# Mutating a minibinder against an ABM domain-containing protein

The starting design was a helical minibinder of 83 residues, modelled with its first two helices and the loop between them against an ABM domain-containing protein from Desulfobacterales.

Target sequence: MQWTEIIHVRAFSQDFRERALEEAQELSLTGAPEALEAITLWRRSDLPTDLNIVLRWSEQQDQQAHSSVGLQLAKSFSRFGWVSHSMWSDPKGIGKTDHAKRALNMDDAQEVKLTLP

Starting binder sequence: MSENEKAFEKLRKILKKFKKAYRAAAAGEEAEEEEEEEIVLSEKEREVLNAALDKFQLEAQKDEDPERAYEIGEREARRVLGQ

Co-folded model of the target and the binder:
Amino acid sequence: MQWTEIIHVRAFSQDFRERALEEAQELSLTGAPEALEAITLWRRSDLPTDLNIVLRWSEQQDQQAHSSVGLQLAKSFSRFGWVSHSMWSDPKGIGKTDHAKRALNMDDAQEVKLTLP
Amino acid sequence: MSENEKAFEKLRKILKKFKKAYRAAAAGEEAEEEEEEEIVLSEKEREVLNAALDKFQLEAQKDEDPERAYEIGEREARRVLGQ
């Protein structure tokens, strides 16, 4: 089962969001678990203080609520604001074509590298 | 103190941190580090906080008074918590 883990940073200010983004852009998949396939960073377009760090996990069996990587990121990024940490199963589309059923979001994502302490 | 009053007090503390950061940004100052205080919120309290921050942050992005953004956020927190 493929799943997505989201670290949502509600930054104290726009300046803190930009600092959080700069730090997140230094993330690297080097040294990360093989199951972690990608990290994408999203600026919230309707609220300039918010940032999502999105972890995409490959198919996994029976995992705990939050990954250790996600917990480390949530803790580290709490210095920039309030952090909400959530986990999501495979996306589903609603439409008349198979492409719509497979794609719900992420039309412009930038892959970055994860660097763990 | 009632459960709602305890919840509101925690939410107010968090909202004040946001206000302080916005006040510093409006003055062109670097925000000072706050004393780390772990505030634990229940699921309901987190929902109330997010609603309040939605209002706070939207108001603050208009370059308006940090005090007004705080008042709007606090009002929303009180409204949602009372539901």

Binder helix 1 covered an aromatic patch: I14 lay against the target's W82, K17 and A21 met its F12, and F18 spanned its R10, A11, F12 and W82. In the binder's loop, E30 formed a salt bridge with target R19, A31 touched target F16 and L41 leaned on target W82. From helix 2, L49 also reached W82, while L53, D54 and Q57 gathered around target R10. Binder Q57 also hydrogen bonded to target T49 and, along with Q61, rested on target L47.

All structures and binding outcomes here are computational predictions, and none has been measured. Each trial mutated the best binder so far, called the reference, and was ranked against it.

## The two helices and the connecting loop

Trial 1, I14R+A31E+N50Q+Q57R, ranked worse than the starting design. The variant could not be placed reliably on the target, so its contacts were unknown. Charges had replaced the nonpolar side chains facing target W82 and F16, and an arginine had replaced the glutamine bonded to the positively charged target R10. Any of these could have hurt, whereas binder N50 had only grazed target R10 and S84.

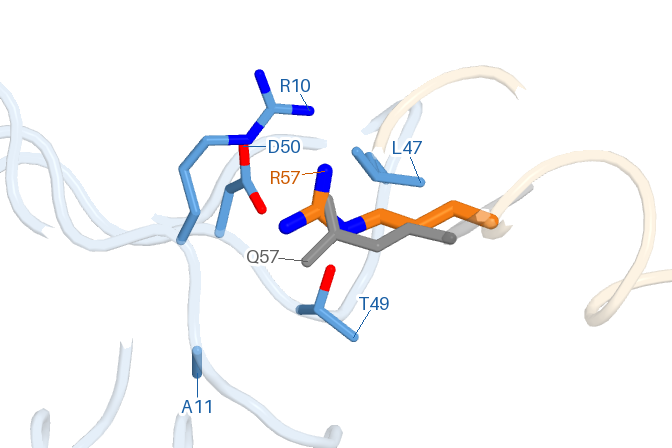
Q57R overlaid on the reference pose near target R10, A11, L47, T49 and D50, with the old side chain gray, the new one orange and target residues blue. Dashes in these pictures mark polar contacts in a single prediction; the text counts only contacts that most of the models share.

K17N+Q57K, in trial 2, also ranked worse and gave no dependable binding geometry. Asparagine lacks the long carbon stretch that K17 could lay against target F12. Lysine at binder position 57 cannot accept a hydrogen bond from target R10 and might repel it, although the pair of mutations left the cause open.

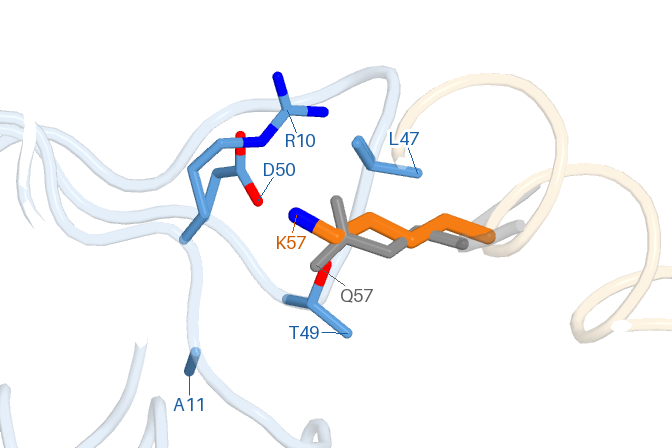
Q57K overlaid on the reference pose, with target R10, A11, L47, T49 and D50.

Trial 3 combined K17P+F18L+Y22E+L41F and ranked worse. No trustworthy complex emerged. Proline may have disrupted helix 1, and leucine offered less surface than F18 to the patch around target F12 and W82. The other mutations put a charge near target F12 and T49 and a bulkier side chain beside W82.

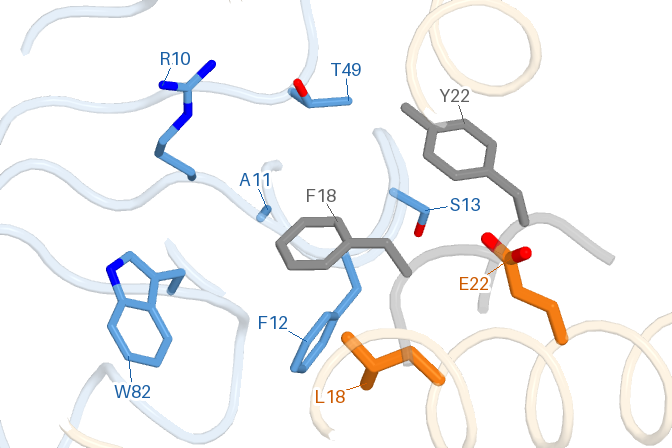
F18L and Y22E overlaid on the reference pose, with target R10, A11, F12, S13, T49 and W82.

With A26Q+A31V, trial 4 ranked far better and became the reference. Binder position 26 had no consistent target contact before or after, and V31 did not maintain alanine's contact with target F16. Elsewhere, binder Q57 settled against target T49 and lost its hydrogen bond to R10. These contacts did not explain so large a gain, and neither mutation was tested alone.

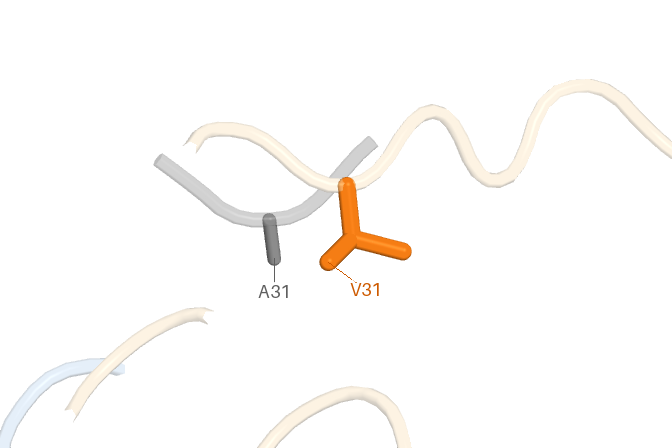
A31V, with the old binder overlaid on the new pose and no target residue near enough to draw.

## Around the target's arginines

Trial 5 introduced K17I+E33L+L53K+D54T, which ranked far worse than the new reference. Binder D54 had formed salt bridges with target R10 and R44, and L53 had lain along R10. Removing the acid while adding a neighbouring lysine plausibly turned attraction into repulsion, though the variant's placement was too uncertain to show it. The binder residues touching target F12 and R79, K17 and E33 respectively, had changed as well.

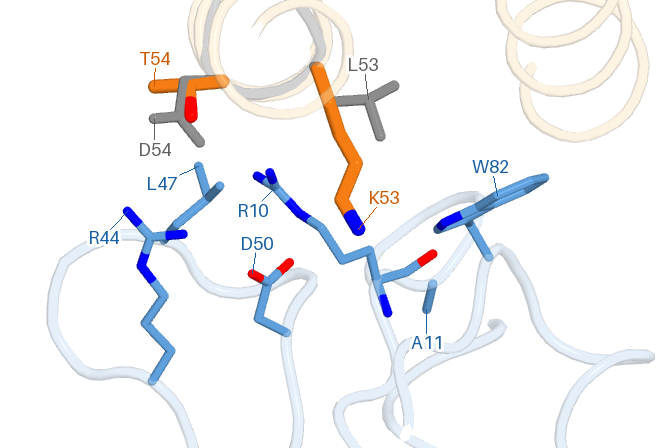
D54T and L53K overlaid on the reference pose, with target R10, A11, R44, L47, D50 and W82.

E30M+L49M+L53R+Q61R ranked far worse in trial 6, with no convincing docked arrangement. Methionine could not reproduce the salt bridge from binder E30 to target R19, and L53R again put positive charge where target R10 had been. Both were plausible costs, but could not be separated from the changes facing target W82 (L49M) and P48 (Q61R).

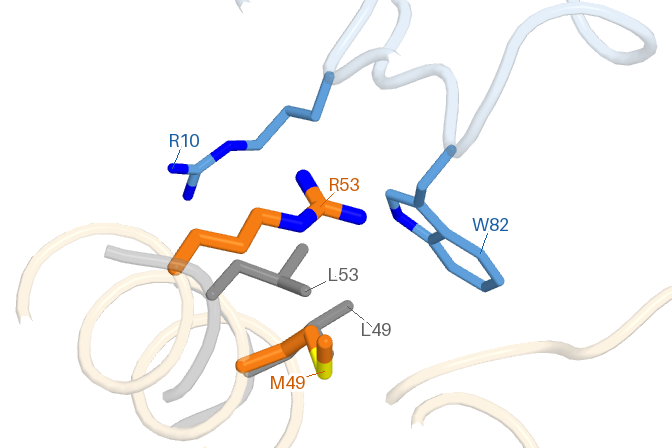
L53R and L49M overlaid on the reference pose, with target R10 and W82.

## Helix 1 and the aromatic patch

Trial 7 made the single mutation A25G, and the design ranked worse. Neither alanine nor glycine held a persistent contact with the target. Glycine's flexibility tends to destabilize helices, so the cost may have come from within binder helix 1.

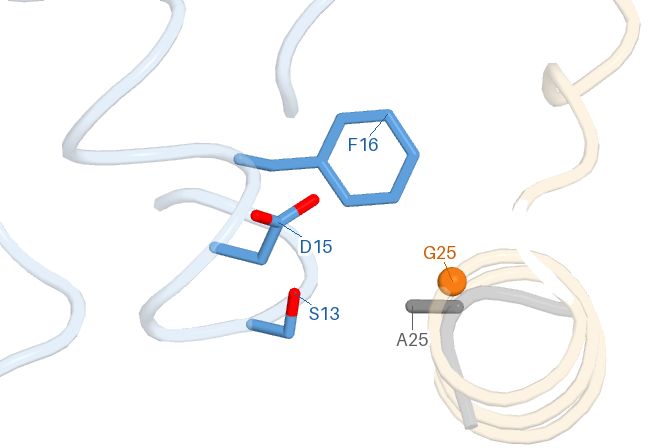
A25G beside target S13, D15 and F16.

K16E, alone in trial 8, ranked far worse. Binder K16 had made no regular contact with the target, yet the variant no longer docked with any certainty. The charge reversal might have altered the binder's own electrostatics, but the interface contacts offered no explanation.

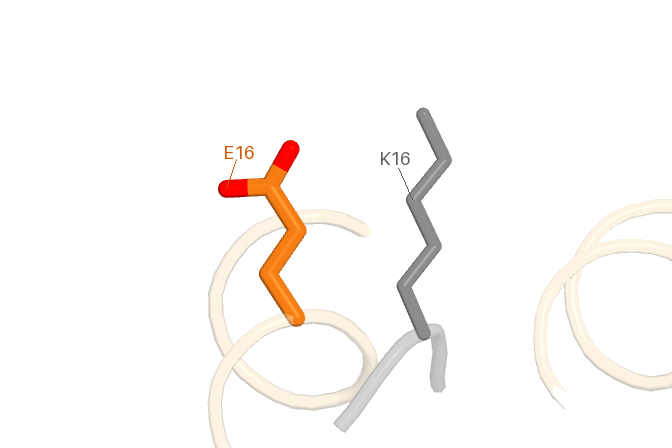
K16E, with no target residue near enough to draw.

In trial 9, A21W+Y22H+L49Y+Q61T ranked far worse and left the binding mode unresolved. Binder A21 had sat against target F12, and L49 against W82, so large rings at those positions may have crowded the interface. The same variant altered binder Y22, which had brushed target F12, and shortened the side chain reaching target P48.

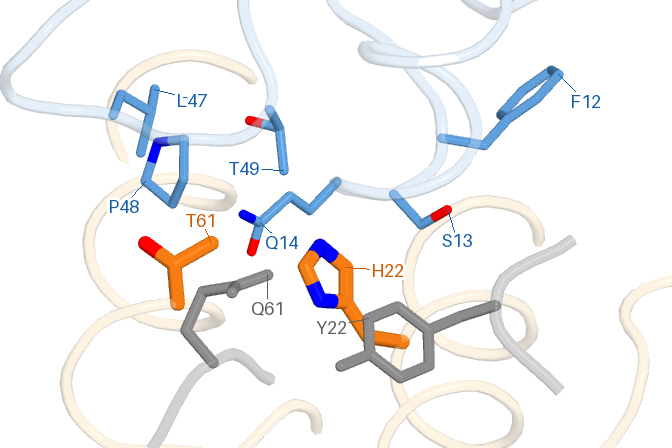
Q61T and Y22H with target F12, S13, Q14, L47, P48 and T49.

The ranking was also far worse for trial 10, I14M+K17R+N50V+Q61E. In the reference, binder N50 hydrogen bonded to target R10, which a valine side chain cannot do. The other mutations changed the residues meeting target W82, F12 and P48. Without a reliable model of the complex, none could be singled out.

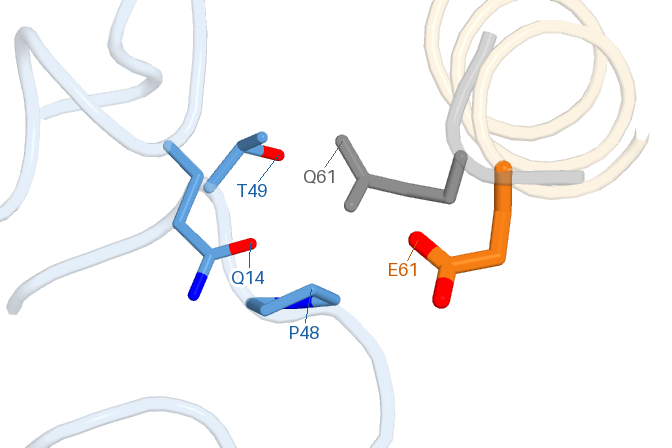
Q61E overlaid on the reference pose, with target Q14, P48 and T49.

Trial 11 tested F18Y by itself and ranked far worse. Binder F18 had nestled among target R10, A11, F12 and W82, and one added hydroxyl was enough to make the placement unreliable. That site probably lacked either the room or a hydrogen-bond partner for a polar tip on the ring.

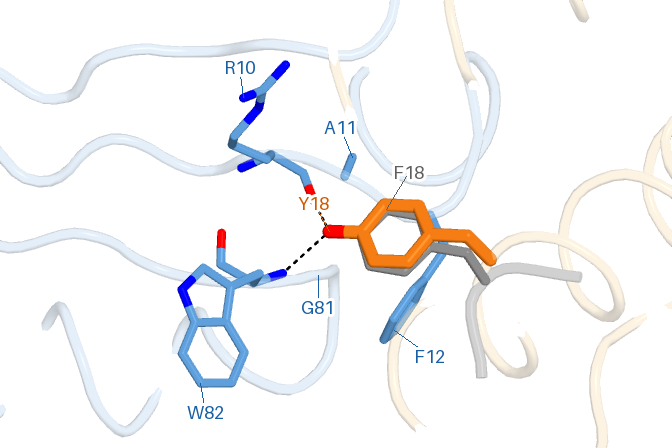
F18Y among target R10, A11, F12, G81 and W82.

F18N+I39L followed in trial 12 and ranked far worse, again without a well-defined complex. A small polar amide was probably a poor substitute for the ring, consistent with the other losses involving binder position 18. However, binder I39 had touched target W82 in the reference, so its replacement may have contributed.

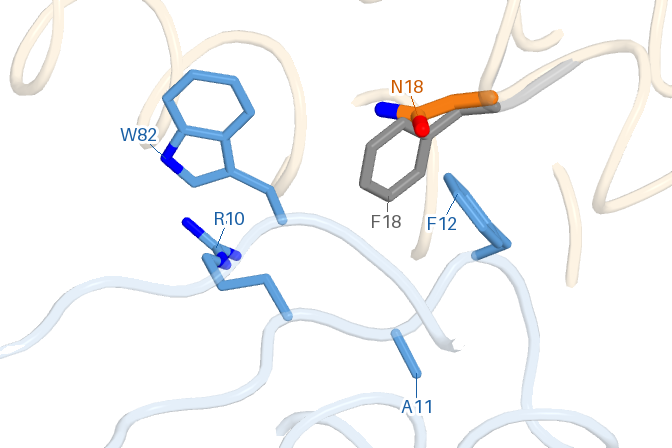
F18N overlaid on the reference pose, with target R10, A11, F12 and W82.

## Helix 2 and the target loop from R44 to T49

Trial 13, K17F+N50H+Q57M+Q61R, ranked far worse. Binder Q57 had hydrogen bonded to the backbone of target A11 and F12 while resting on L47 and T49. Methionine has a similar length but no amide, so losing those bonds was a reasonable suspect. The new contacts could not be established, and the side chains facing target F12, R10 and P48 had changed too.

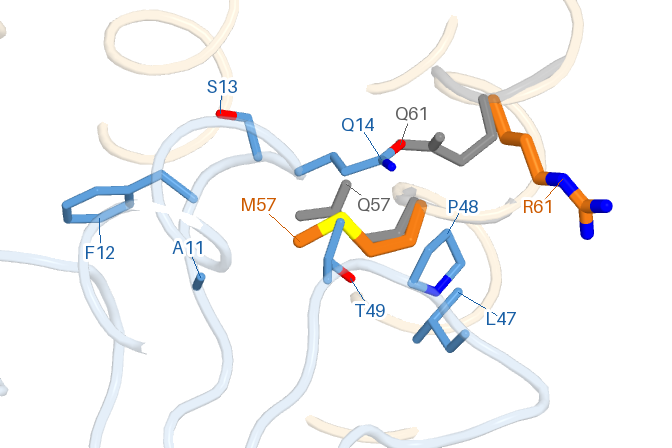
Q57M and Q61R overlaid on the reference pose, with target A11, F12, S13, Q14, L47, P48 and T49.

Trial 14, L58R, ranked far better and was carried forward. Leucine had simply rested against target L47. Arginine kept that contact and added a salt bridge to target D46 and a hydrogen bond to its backbone. Its carbon stem apparently stood in for leucine while its charged tip reached the acid, outweighing the nearby positive charge of target R44.

The wider interface shifted too. Binder F18 reached target G81, L53 reached target W82, and Q57 regained its hydrogen bond to target R10. Binder N50 lost a backbone hydrogen bond with R10, and Q57 stopped leaning on target T49.

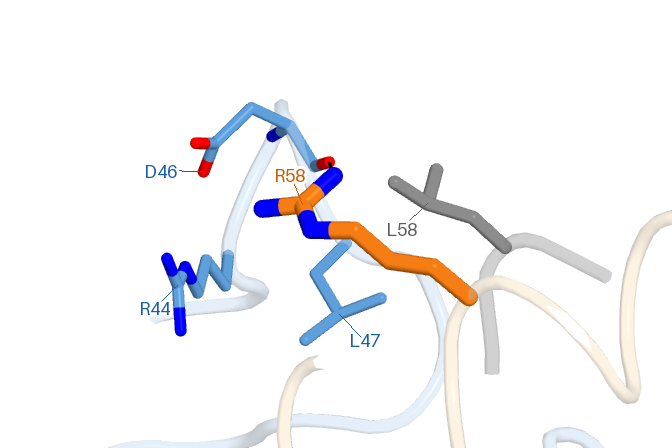
L58R with target R44, D46 and L47.

K17R+A21G+Q61L+E67D ranked better in trial 15 and became the reference. Binder R17 kept the contact with target F12 and added a hydrogen bond to the backbone of target S78. L61 covered target P48 and T49, where glutamine had met only P48. G21 only skimmed target F12 and F16, which alanine had pressed against, and binder position 67 in helix 3 made no lasting contact either way.

Elsewhere, binder A25 met target D15, V31 met target F12, and E29 gained a backbone hydrogen bond with target R19. The longer reach of R17 and the nonpolar surface of L61 were plausible contributors, but neither was isolated. K17R had also appeared in trial 10, a reminder that a losing combination does not condemn each of its members.

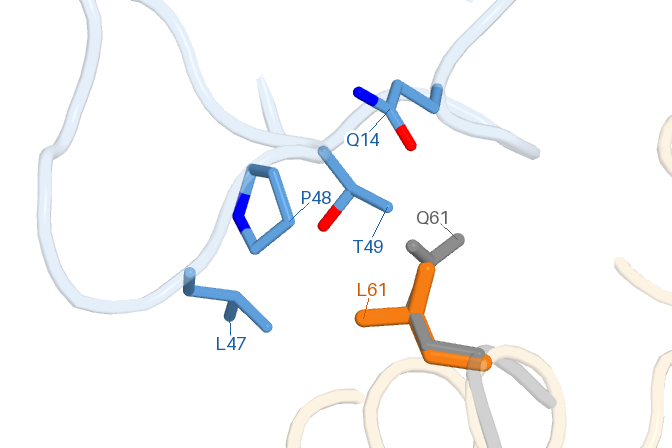
Q61L with target Q14, L47, P48 and T49.

## The edge near target F12 and F16

Trial 16 applied I14V+G21V+Y22Q+E30W and ranked worse. Binder V14 still touched target W82, V21 sat more fully against target F12 and F16, and Q22 traded tyrosine's contact with target S13 for a hydrogen bond to the F12 backbone. W30 lay against target R19, which E30 had by then only grazed. Binder V31 and E33 also gained polar contacts with R19, and E33 met target F16.

Against those gains, binder R17 lost its bond to target S78, and A25 lost contact with target D15 and F16. The bulkier residues may have nudged helix 1 away from a more favorable position. Adding contacts did not guarantee a better rank.

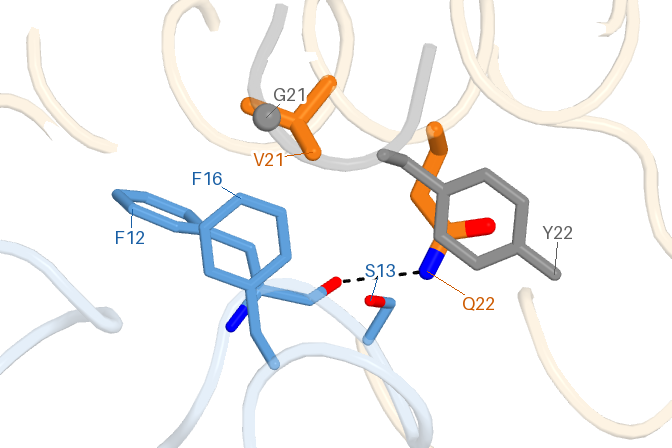
G21V and Y22Q with target F12, S13 and F16.

## The whole interface

The best design came from trial 15 and carried K17R+A21G+A26Q+A31V+L58R+Q61L+E67D. It ranked far better than the start, and its interface was predicted with confidence.

Final binder sequence: MSENEKAFEKLRKILKRFKKGYRAAQAGEEVEEEEEEEIVLSEKEREVLNAALDKFQREALKDEDPDRAYEIGEREARRVLGQ

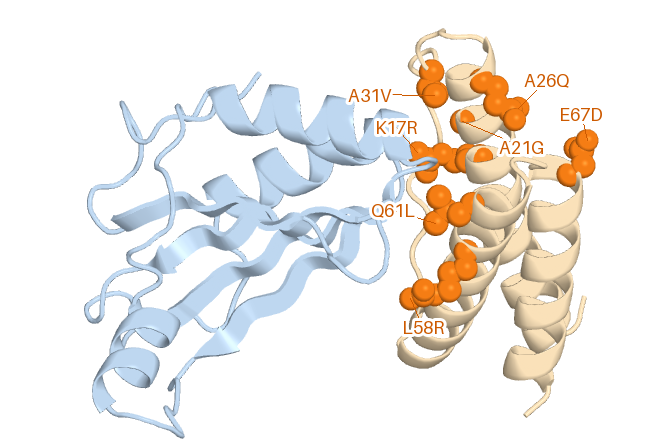
The final complex, with the target pale blue, the binder pale orange and side chains that differ from the start as orange spheres.

The predictions favored a nonpolar cover over target F12 and W82. Phenylalanine at binder position 18 was central, with I14, L41, L49 and L53 around W82, and the small A24, A25 and V31 against target F16.

Around target R10, they favored an acid and neutral amides, supplied by binder D54, N50 and Q57, the last also bonding to target T49, D50 and the A11 backbone. The clearest single gain was arginine at binder position 58, beside target D46 and L47. Arginine at 17 and leucine at 61 were favored only as part of a group, as were glutamine at 26 and valine at 31.

The predictions disfavored F18Y, A25G and K16E individually, the last two despite having no steady target contact to lose. Evidence from combinations also argued against positive charge at binder positions 53 or 57, removing the acid at 54, and shrinking the side chain at 18. For better predicted binding, the pattern was to preserve the hydrophobic cover and the partners of target R10, and to place positive side chains where they could reach a target acid or backbone carbonyl.